A binder for this site on Alkyltransferase-like protein 1 faces a mixed chemical problem. Aromatic rings and greasy side chains, which tend to hide from water, lie beside positively charged arginine and lysine, which need water or a polar partner.

Target sequence: MSVYNTIYEIVYQVPWGKVATYGQIAELANLGQKARLVGYALYKIPLETTEIPWHRVINAKGEISHSIWRKGTDYLQRSRLESEGIQFNSQGKINLSEYLWKPPV

Starting minibinder, 86 residues: RRALYELLAAFARLSRRAQRAGGTEEDIDQVAVELISKADELRVSDEDLHGVMSLYERMKRQYAAGEGRLDVLAQRLIDEYIPQLQ

Structure prediction before any mutation:
């Protein structure tokens, strides 16, 4: 079992219509504050694999992170989040107080 | 720039360790995990981390293709990369 599978299992739990931050996923995966590792793990998901909701992971500012790994996928991520009823403000930010996933401890 | 060279040294060391452990998919994945952790410790920029992880991905592909040992491949990739930093 790779560390990637641990990250993917947590991301899979992010509900429809909610988001999580990279740091939140890292913490839940027992990886401390290794948010960049979560970003890399999500980069490794083939785009053809649609079961893992990678699009629900955003940065701590409420923004779609412009991934240095996957340039050009921002429109896809935004489109998927909007189809789930998630709203972006005029600055391209999501209101985390409204949409942040609050998993059980 | 010093943090980048330290990260490259870690890449070589971790690749050697992965080869000695057997070069399994899990051993190779652990190289990525520890490289990113080391980059956080060293405060390596996103751009430099992306560069090193690109070398890691090339090493992984070359190893899967049977082109050599992990430690040899990593060192060769590092040796190619350093002159390009000028």
């Amino acid at each position: 079992m790779s560390v990637y599978n641990t990250i993917y299992e947590i991301v899979y739990q992010v509900p429809w219509g909610k988001v999580a931050t990279y740091g939140q996923i890292a913490e839940l995966a027992n990886l401390g504050q290794k948010a960049r590792l979560v970003g890399y793990a999500l980069y490794k998901i083939p785009l053809e694999t649609t079961e893992i909701p990678w699009h629900r992971v955003i940065n701590a500012k409420g923004e779609i992170s412009h991934s240095i790994w996957r340039k050009g996928t921002d429109y896809l991520q935004r489109s998927r989040l909007e189809s789930e009823g998630i709203q972006f403000n005029s600055q391209g930010k999501i209101n985390l107080s409204e949409y942040l996933w609050k998993p059980p401890v | 720039r010093r943090a980048l060279y330290e990260l490259l040294a870690a890449f070589a060391r971790l690749s050697r360790r992965a080869q000695r452990a057997g070069g399994t998919e899990e051993d190779i994945d652990q190289v990525a995990v520890e490289l990113i952790s080391k980059a956080d410790e060293l405060r390596v920029s996103d751009e430099d981390l992306h560069g090193v992880m690109s070398l890691y991905e090339r090493m992984k592909r070359q190893y899967a293709a049977g082109e050599g040992r992990l430690d040899v491949l990593a060192q060769r990739l590092i040796d190619e990369y350093i002159p390009q930093l000028q």

The binder meets the site with helices 2 and 3 and the loop between them. Each design below is made from, and compared with, the best one so far, called the baseline. All structures and outcomes are computed predictions, untested by experiment.

## Design 1: V33I+L49Y

Problem: Where does V33I+L49Y land relative to the baseline?

Solution: On par in the prediction, so neither change is kept. In helix 2, I33 still touches target L37 but trades target V3 for Y4. In helix 3, Y49 stays against target R36 and hydrogen-bonds to target W69, where leucine simply packed. The binder shifts: its D29 gains polar links to target Y4, Y40 and K44, while its H50 leaves W69 and its M53 and E57 lose their interactions with Y40. Gains and losses may cancel.

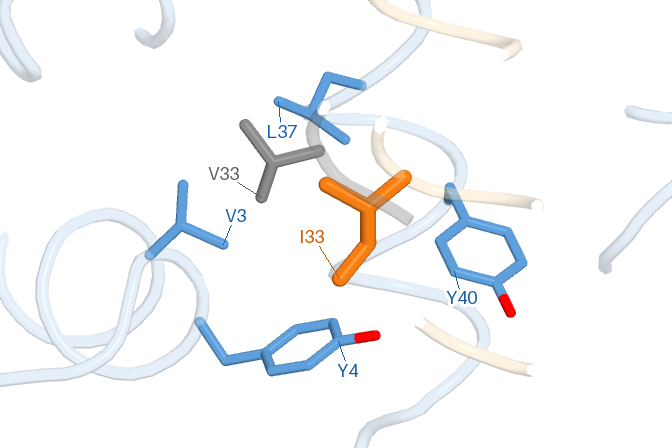
V33I, with the old side chain gray, the new one orange, and target V3, Y4, L37 and Y40 blue. Only one of the repeated predictions is pictured each time, with dashes for its possible hydrogen bonds; a bond that most other predictions lack is treated as absent in the text.

## Design 2: E57D

Problem: Is E57D predicted to be affinity-enhancing, affinity-reducing or neutral?

Solution: Neutral, and the baseline stands. The shorter acid in helix 3 keeps the hydrogen bond to target Y40 and the salt bridge to target K44, which probably explains the tie. It no longer lies along K44, while binder Y56 settles against Y40.

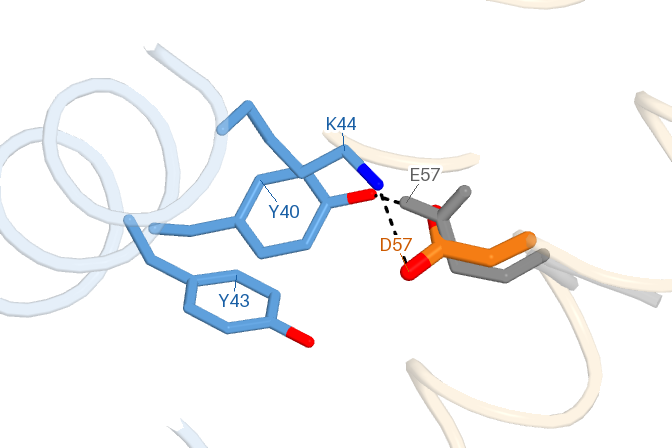
E57D beside target Y40, Y43 and K44.

## Design 3: M53L

Problem: Does predicted binding go down after M53L?

Solution: No, it stays about level, and M53 remains. Leucine rests against target Y40 and W69 as methionine does, so either hydrophobic side chain seems to suit this helix 3 position.

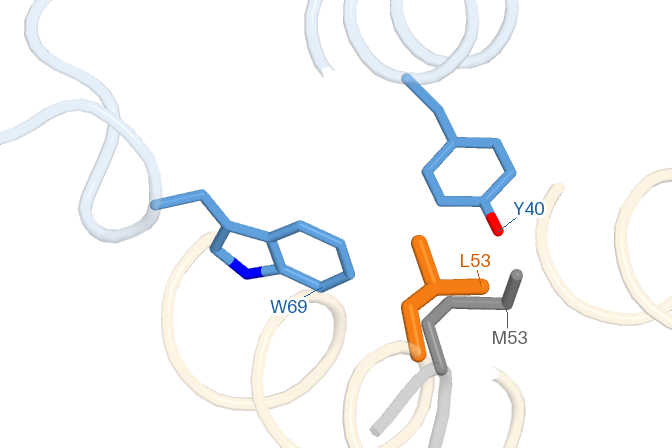
M53L with target Y40 and W69.

## Design 4: V33I+E57I

Problem: Is predicted binding lower or higher after V33I+E57I?

Solution: Far lower, with no reliable placement of the binder. V33 touches target V3 and L37 in the baseline, and isoleucine there is tolerated in design 1. Suspicion therefore falls on I57, which cannot make the acid's polar bonds to target Y40 and K44, although that change is not tested alone.

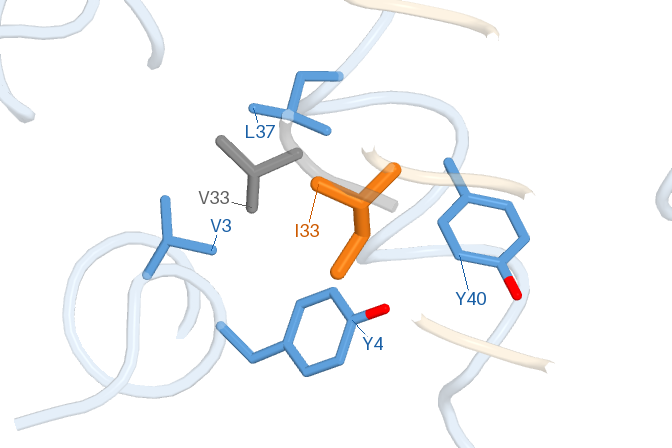
V33I among target V3, Y4, L37 and Y40.

## Design 5: V44D+E57R

Problem: Does V44D+E57R undermine what the baseline does well?

Solution: Yes, the prediction is far worse and the bound arrangement uncertain. The binder's loop residue V44 normally hydrogen-bonds to target R36 through its backbone, and aspartate might alter that loop. R57 would put a positive charge beside target K44 in place of a salt bridge. Either could be responsible.

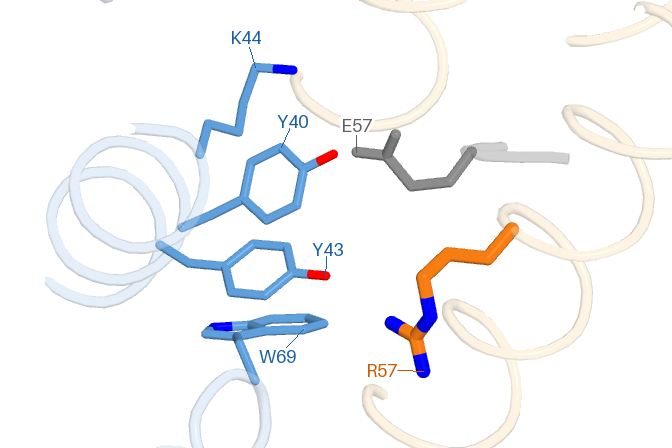
E57R with target Y40, Y43, K44 and W69.

## Design 6: Y56V+E57Y

Problem: Can Y56V+E57Y out-bind the baseline in the prediction?

Solution: No, it falls far short and finds no convincing fit. In helix 3, the baseline's Y56 only grazes target Y40, whereas E57 bonds to both Y40 and target K44. Losing that charge plausibly hurts, but so might valine, a poor helix former.

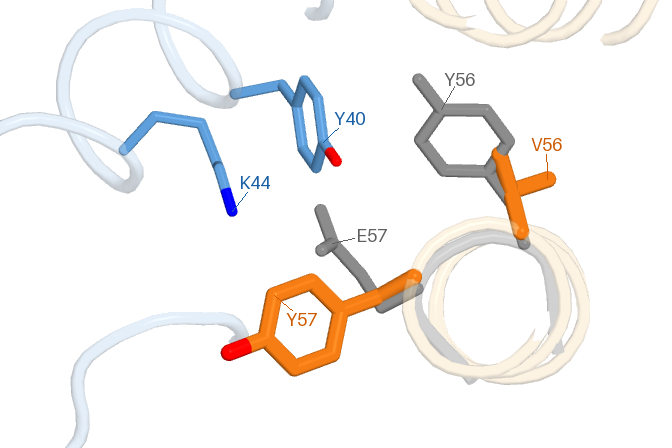
Y56V+E57Y laid onto the earlier design's pose, with target Y40 and K44.

## Design 7: V44I+L49R

Problem: Where does V44I+L49R stand against the baseline?

Solution: Far below it, with no trustworthy predicted complex. Isoleucine could in principle keep the loop's backbone bond to target R36. Binder L49, however, lies against target R36 and W69, where arginine would bring like charges together. That is the likelier cause, though unproven.

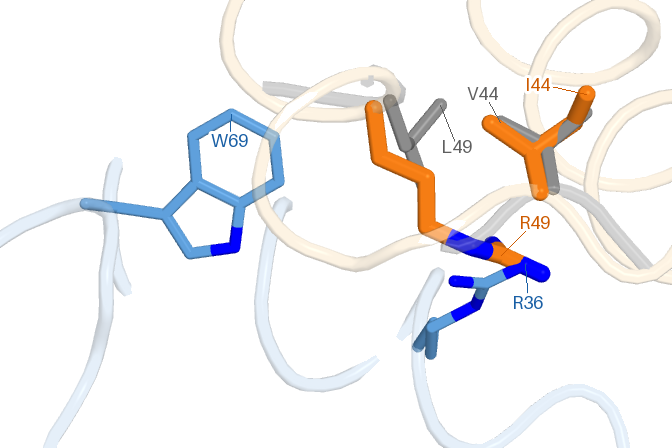
V44I+L49R overlaid on the earlier design's pose, with target R36 and W69.

## Design 8: I36F+E57D

Problem: Does I36F+E57D enhance predicted affinity, reduce it or leave it alone?

Solution: It enhances it, and both changes enter the baseline. In helix 2, I36 touches target R36, L37 and Y40; the larger phenylalanine keeps these and reaches target W69, although binder V33 loses L37. D57 preserves the bonds to target Y40 and K44 and now leans on Y40. Since E57D alone is neutral, the new ring probably supplies the gain.

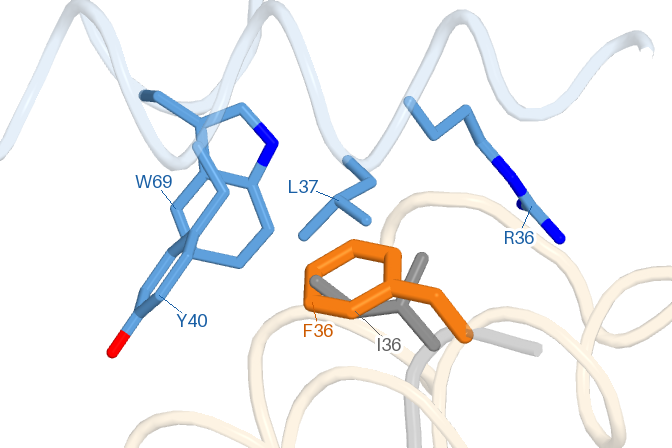
I36F among target R36, L37, Y40 and W69.

## Design 9: D29Y+D57V

Problem: Does modelled binding drop after D29Y+D57V?

Solution: Yes, steeply, and the binder's position becomes uncertain. Tyrosine adds bulk in helix 2 where D29 meets target Y4, while valine cannot reproduce D57's polar bonds to target Y40 and K44. The effects of removing these acids cannot be separated.

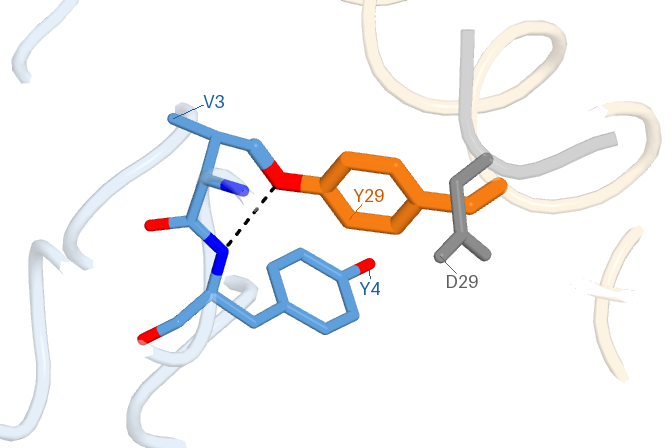
D29Y beside target V3 and Y4.

## Design 10: D46R+Y56W

Problem: Is binding expected to be lower or higher after D46R+Y56W?

Solution: Much lower, with no dependable docking. In helix 3, D46 forms a salt bridge with target R36, so arginine probably turns attraction into repulsion. A bulky tryptophan where Y56 brushes target Y40 may also contribute.

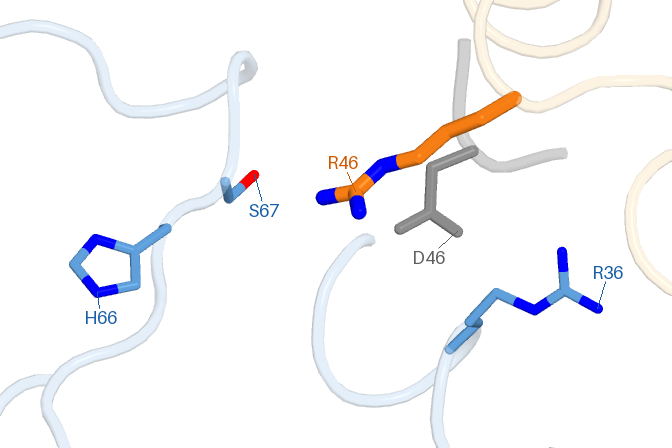
D46R with target R36, H66 and S67.

## Design 11: A39Q

Problem: Does A39Q undercut the baseline's predicted hold on the target?

Solution: Yes, severely, leaving no clear binding mode. A39 in helix 2 scarcely meets target R36, so lost contact does not explain this. Glutamine may crowd the space around R36, which binder D40, V44 and D46 all engage.

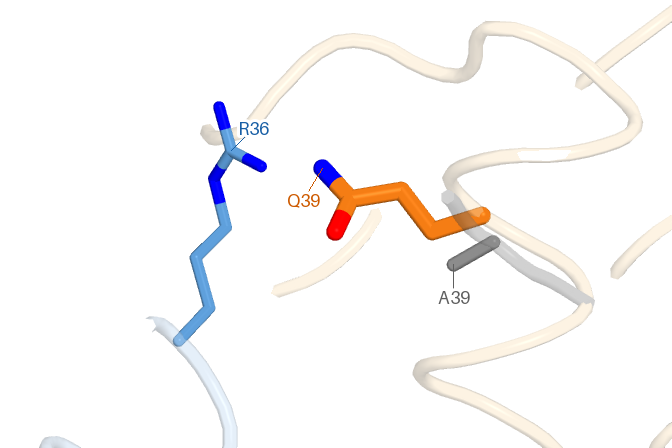
A39Q beside target R36.

## Design 12: A32V

Problem: Can A32V out-bind the baseline?

Solution: Yes, it is predicted to, and it becomes the baseline. A32 in helix 2 only skims target Y4, whereas valine sits against target Y40. A little more hydrophobic bulk appears to fill space beside that ring.

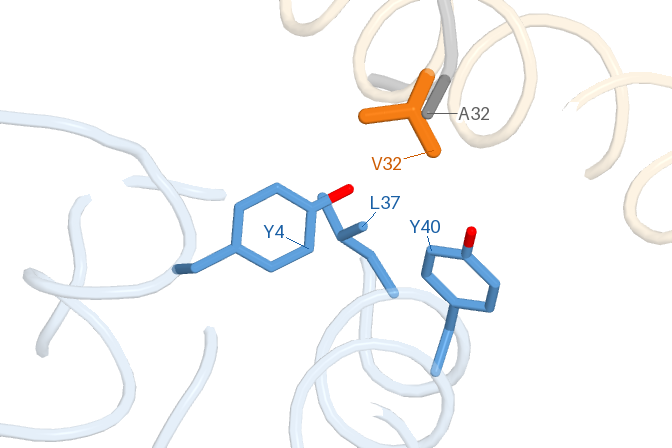
A32V with target Y4, L37 and Y40.

## Design 13: F36I+H50R

Problem: Where does F36I+H50R land relative to the baseline?

Solution: Far below it in the prediction. Returning to I36 gives up the contact with target W69. In helix 3, H50 lies against target I68 and W69; R50 keeps W69 but hydrogen-bonds to the I68 backbone instead. The lost phenyl ring is a likely cause, though arginine's share is unknown.

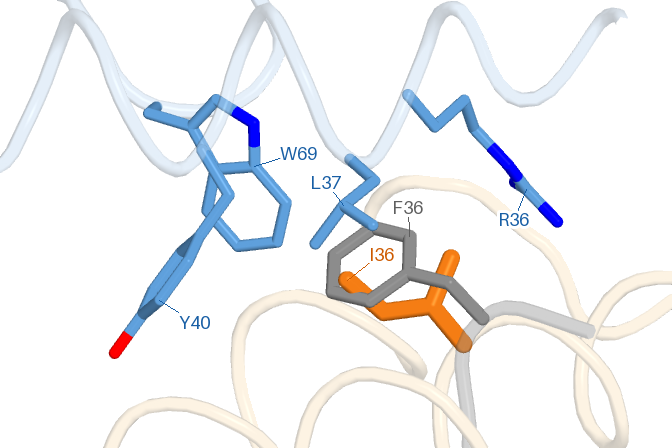
F36I among target R36, L37, Y40 and W69.

## Design 14: L4P+H50V

Problem: Is L4P+H50V affinity-enhancing, affinity-reducing or neutral?

Solution: Affinity-enhancing as computed, and both changes carry forward. V50 touches target I68 and W69 just as histidine does, and position 4 in binder helix 1 has no lasting target contact before or after. The contacts thus leave the gain unexplained. Nonpolar valine may suit that hydrophobic loop better, but proline could act indirectly.

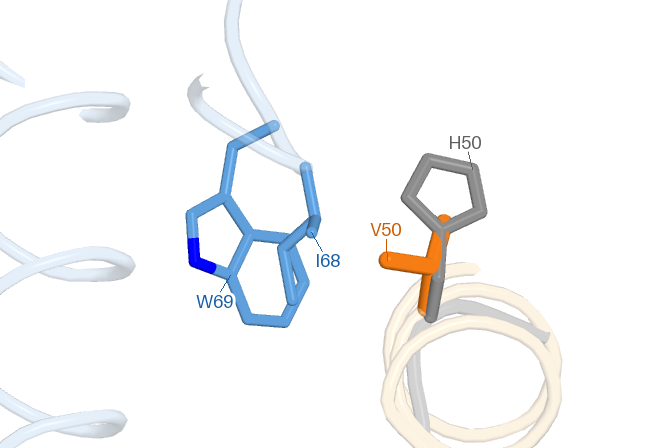
H50V beside target I68 and W69.

## Design 15: F36Y+L49V

Problem: Does predicted binding go down after F36Y+L49V?

Solution: Yes, it goes down, and the baseline stays. Y36 keeps target R36, L37 and Y40 but misses W69. The shorter V49 also leaves W69 and hardly reaches R36, while binder D46 loses target I68. Thinner coverage of this target loop probably matters, whichever change drives it.

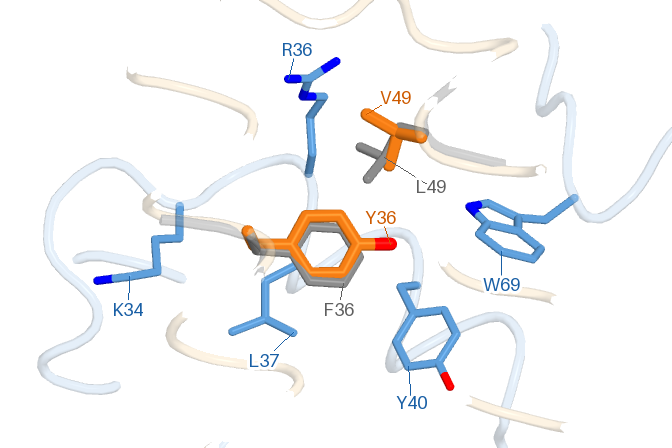
F36Y+L49V with target K34, R36, L37, Y40 and W69.

## Design 16: F36I

Problem: Is computed binding lower or higher after F36I alone?

Solution: Far lower. Isoleucine still meets target R36, L37 and Y40 but not W69. This isolates the value of phenylalanine, probably its reach to that tryptophan, and suggests that F36I could account for design 13.

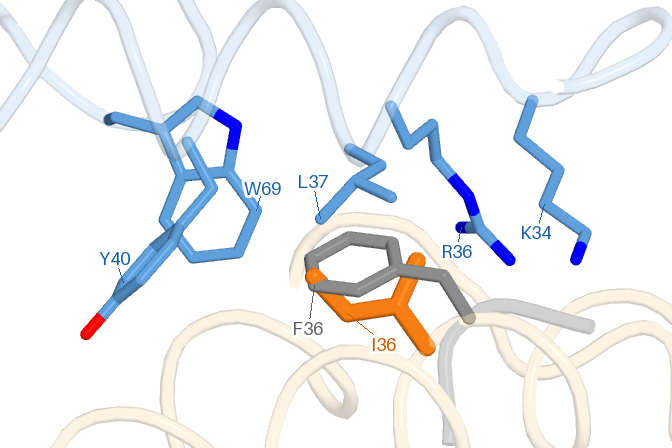
F36I with target K34, R36, L37, Y40 and W69.

## Design 17: S37V+V50N

Problem: Does S37V+V50N undermine the baseline's strengths?

Solution: Yes, the predicted loss is large. In helix 2, V37 replaces serine's hydrogen bond to target K34 with simple packing. N50 still touches target I68 and W69 but offers them a polar amide, and binder L49 slips off W69. Each change may be a chemical mismatch.

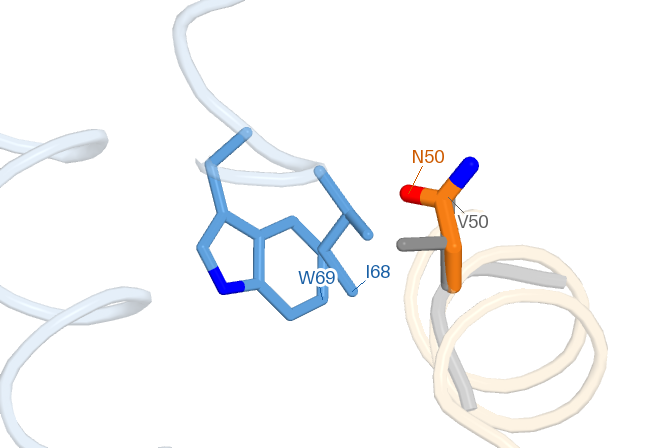
V50N beside target I68 and W69.

## Design 18: D57G

Problem: Is D57G expected to out-bind the baseline?

Solution: No, it falls short, and D57 stays. Glycine loses the interactions with target Y40 and K44 and may loosen helix 3. The setback is milder than in earlier paired changes that remove this acid, so their larger replacements, partner changes or earlier baselines may also matter.

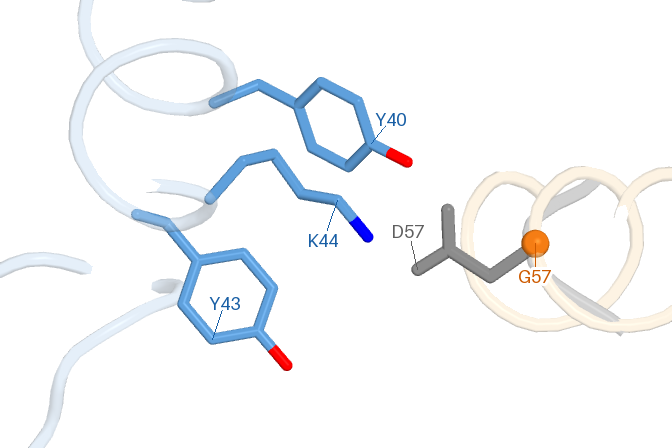
D57G with target Y40, Y43 and K44.

## What the target wants

The best design overall is design 14, carrying L4P+A32V+I36F+H50V+E57D. It is predicted to be far better than the start, with a confidently modelled interface.

Final sequence: RRAPYELLAAFARLSRRAQRAGGTEEDIDQVVVELFSKADELRVSDEDLVGVMSLYDRMKRQYAAGEGRLDVLAQRLIDEYIPQLQ

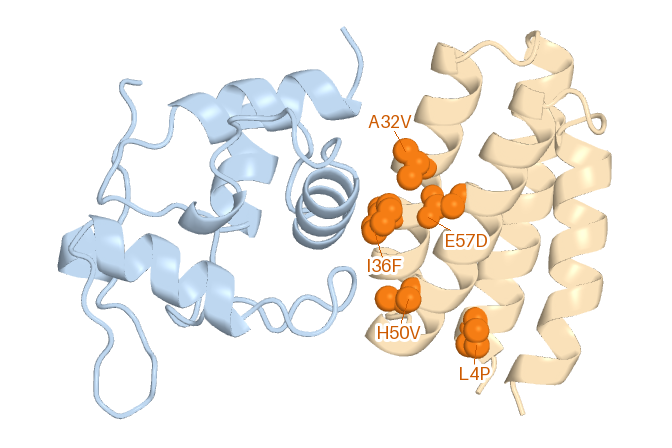
The whole final complex, with the target pale blue, the binder pale orange, and side chains that differ from the start as orange spheres.

The predictions favor a hydrophobic center built around binder F36, whose ring spans target R36, L37, Y40 and W69. Around it they favor modest nonpolar side chains: V32 against target Y40, L49 against target R36 and W69, and probably V50 against target I68 and W69. Methionine or leucine serves at binder position 53, while binder D29 and V33 cover target Y4 and V3.

They also favor polar partners for the target's positive charges. Binder D40, D46 and the V44 backbone engage target R36, binder S37 hydrogen-bonds to target K34, and an acid at binder position 57 links target Y40 and K44.

The clearest things to avoid in the binder are isoleucine in place of F36, glutamine in place of the small A39, and glycine at 57. Paired changes also argue, less directly, against arginine facing target R36 or K44, a shorter side chain at binder position 49, and asparagine at 50.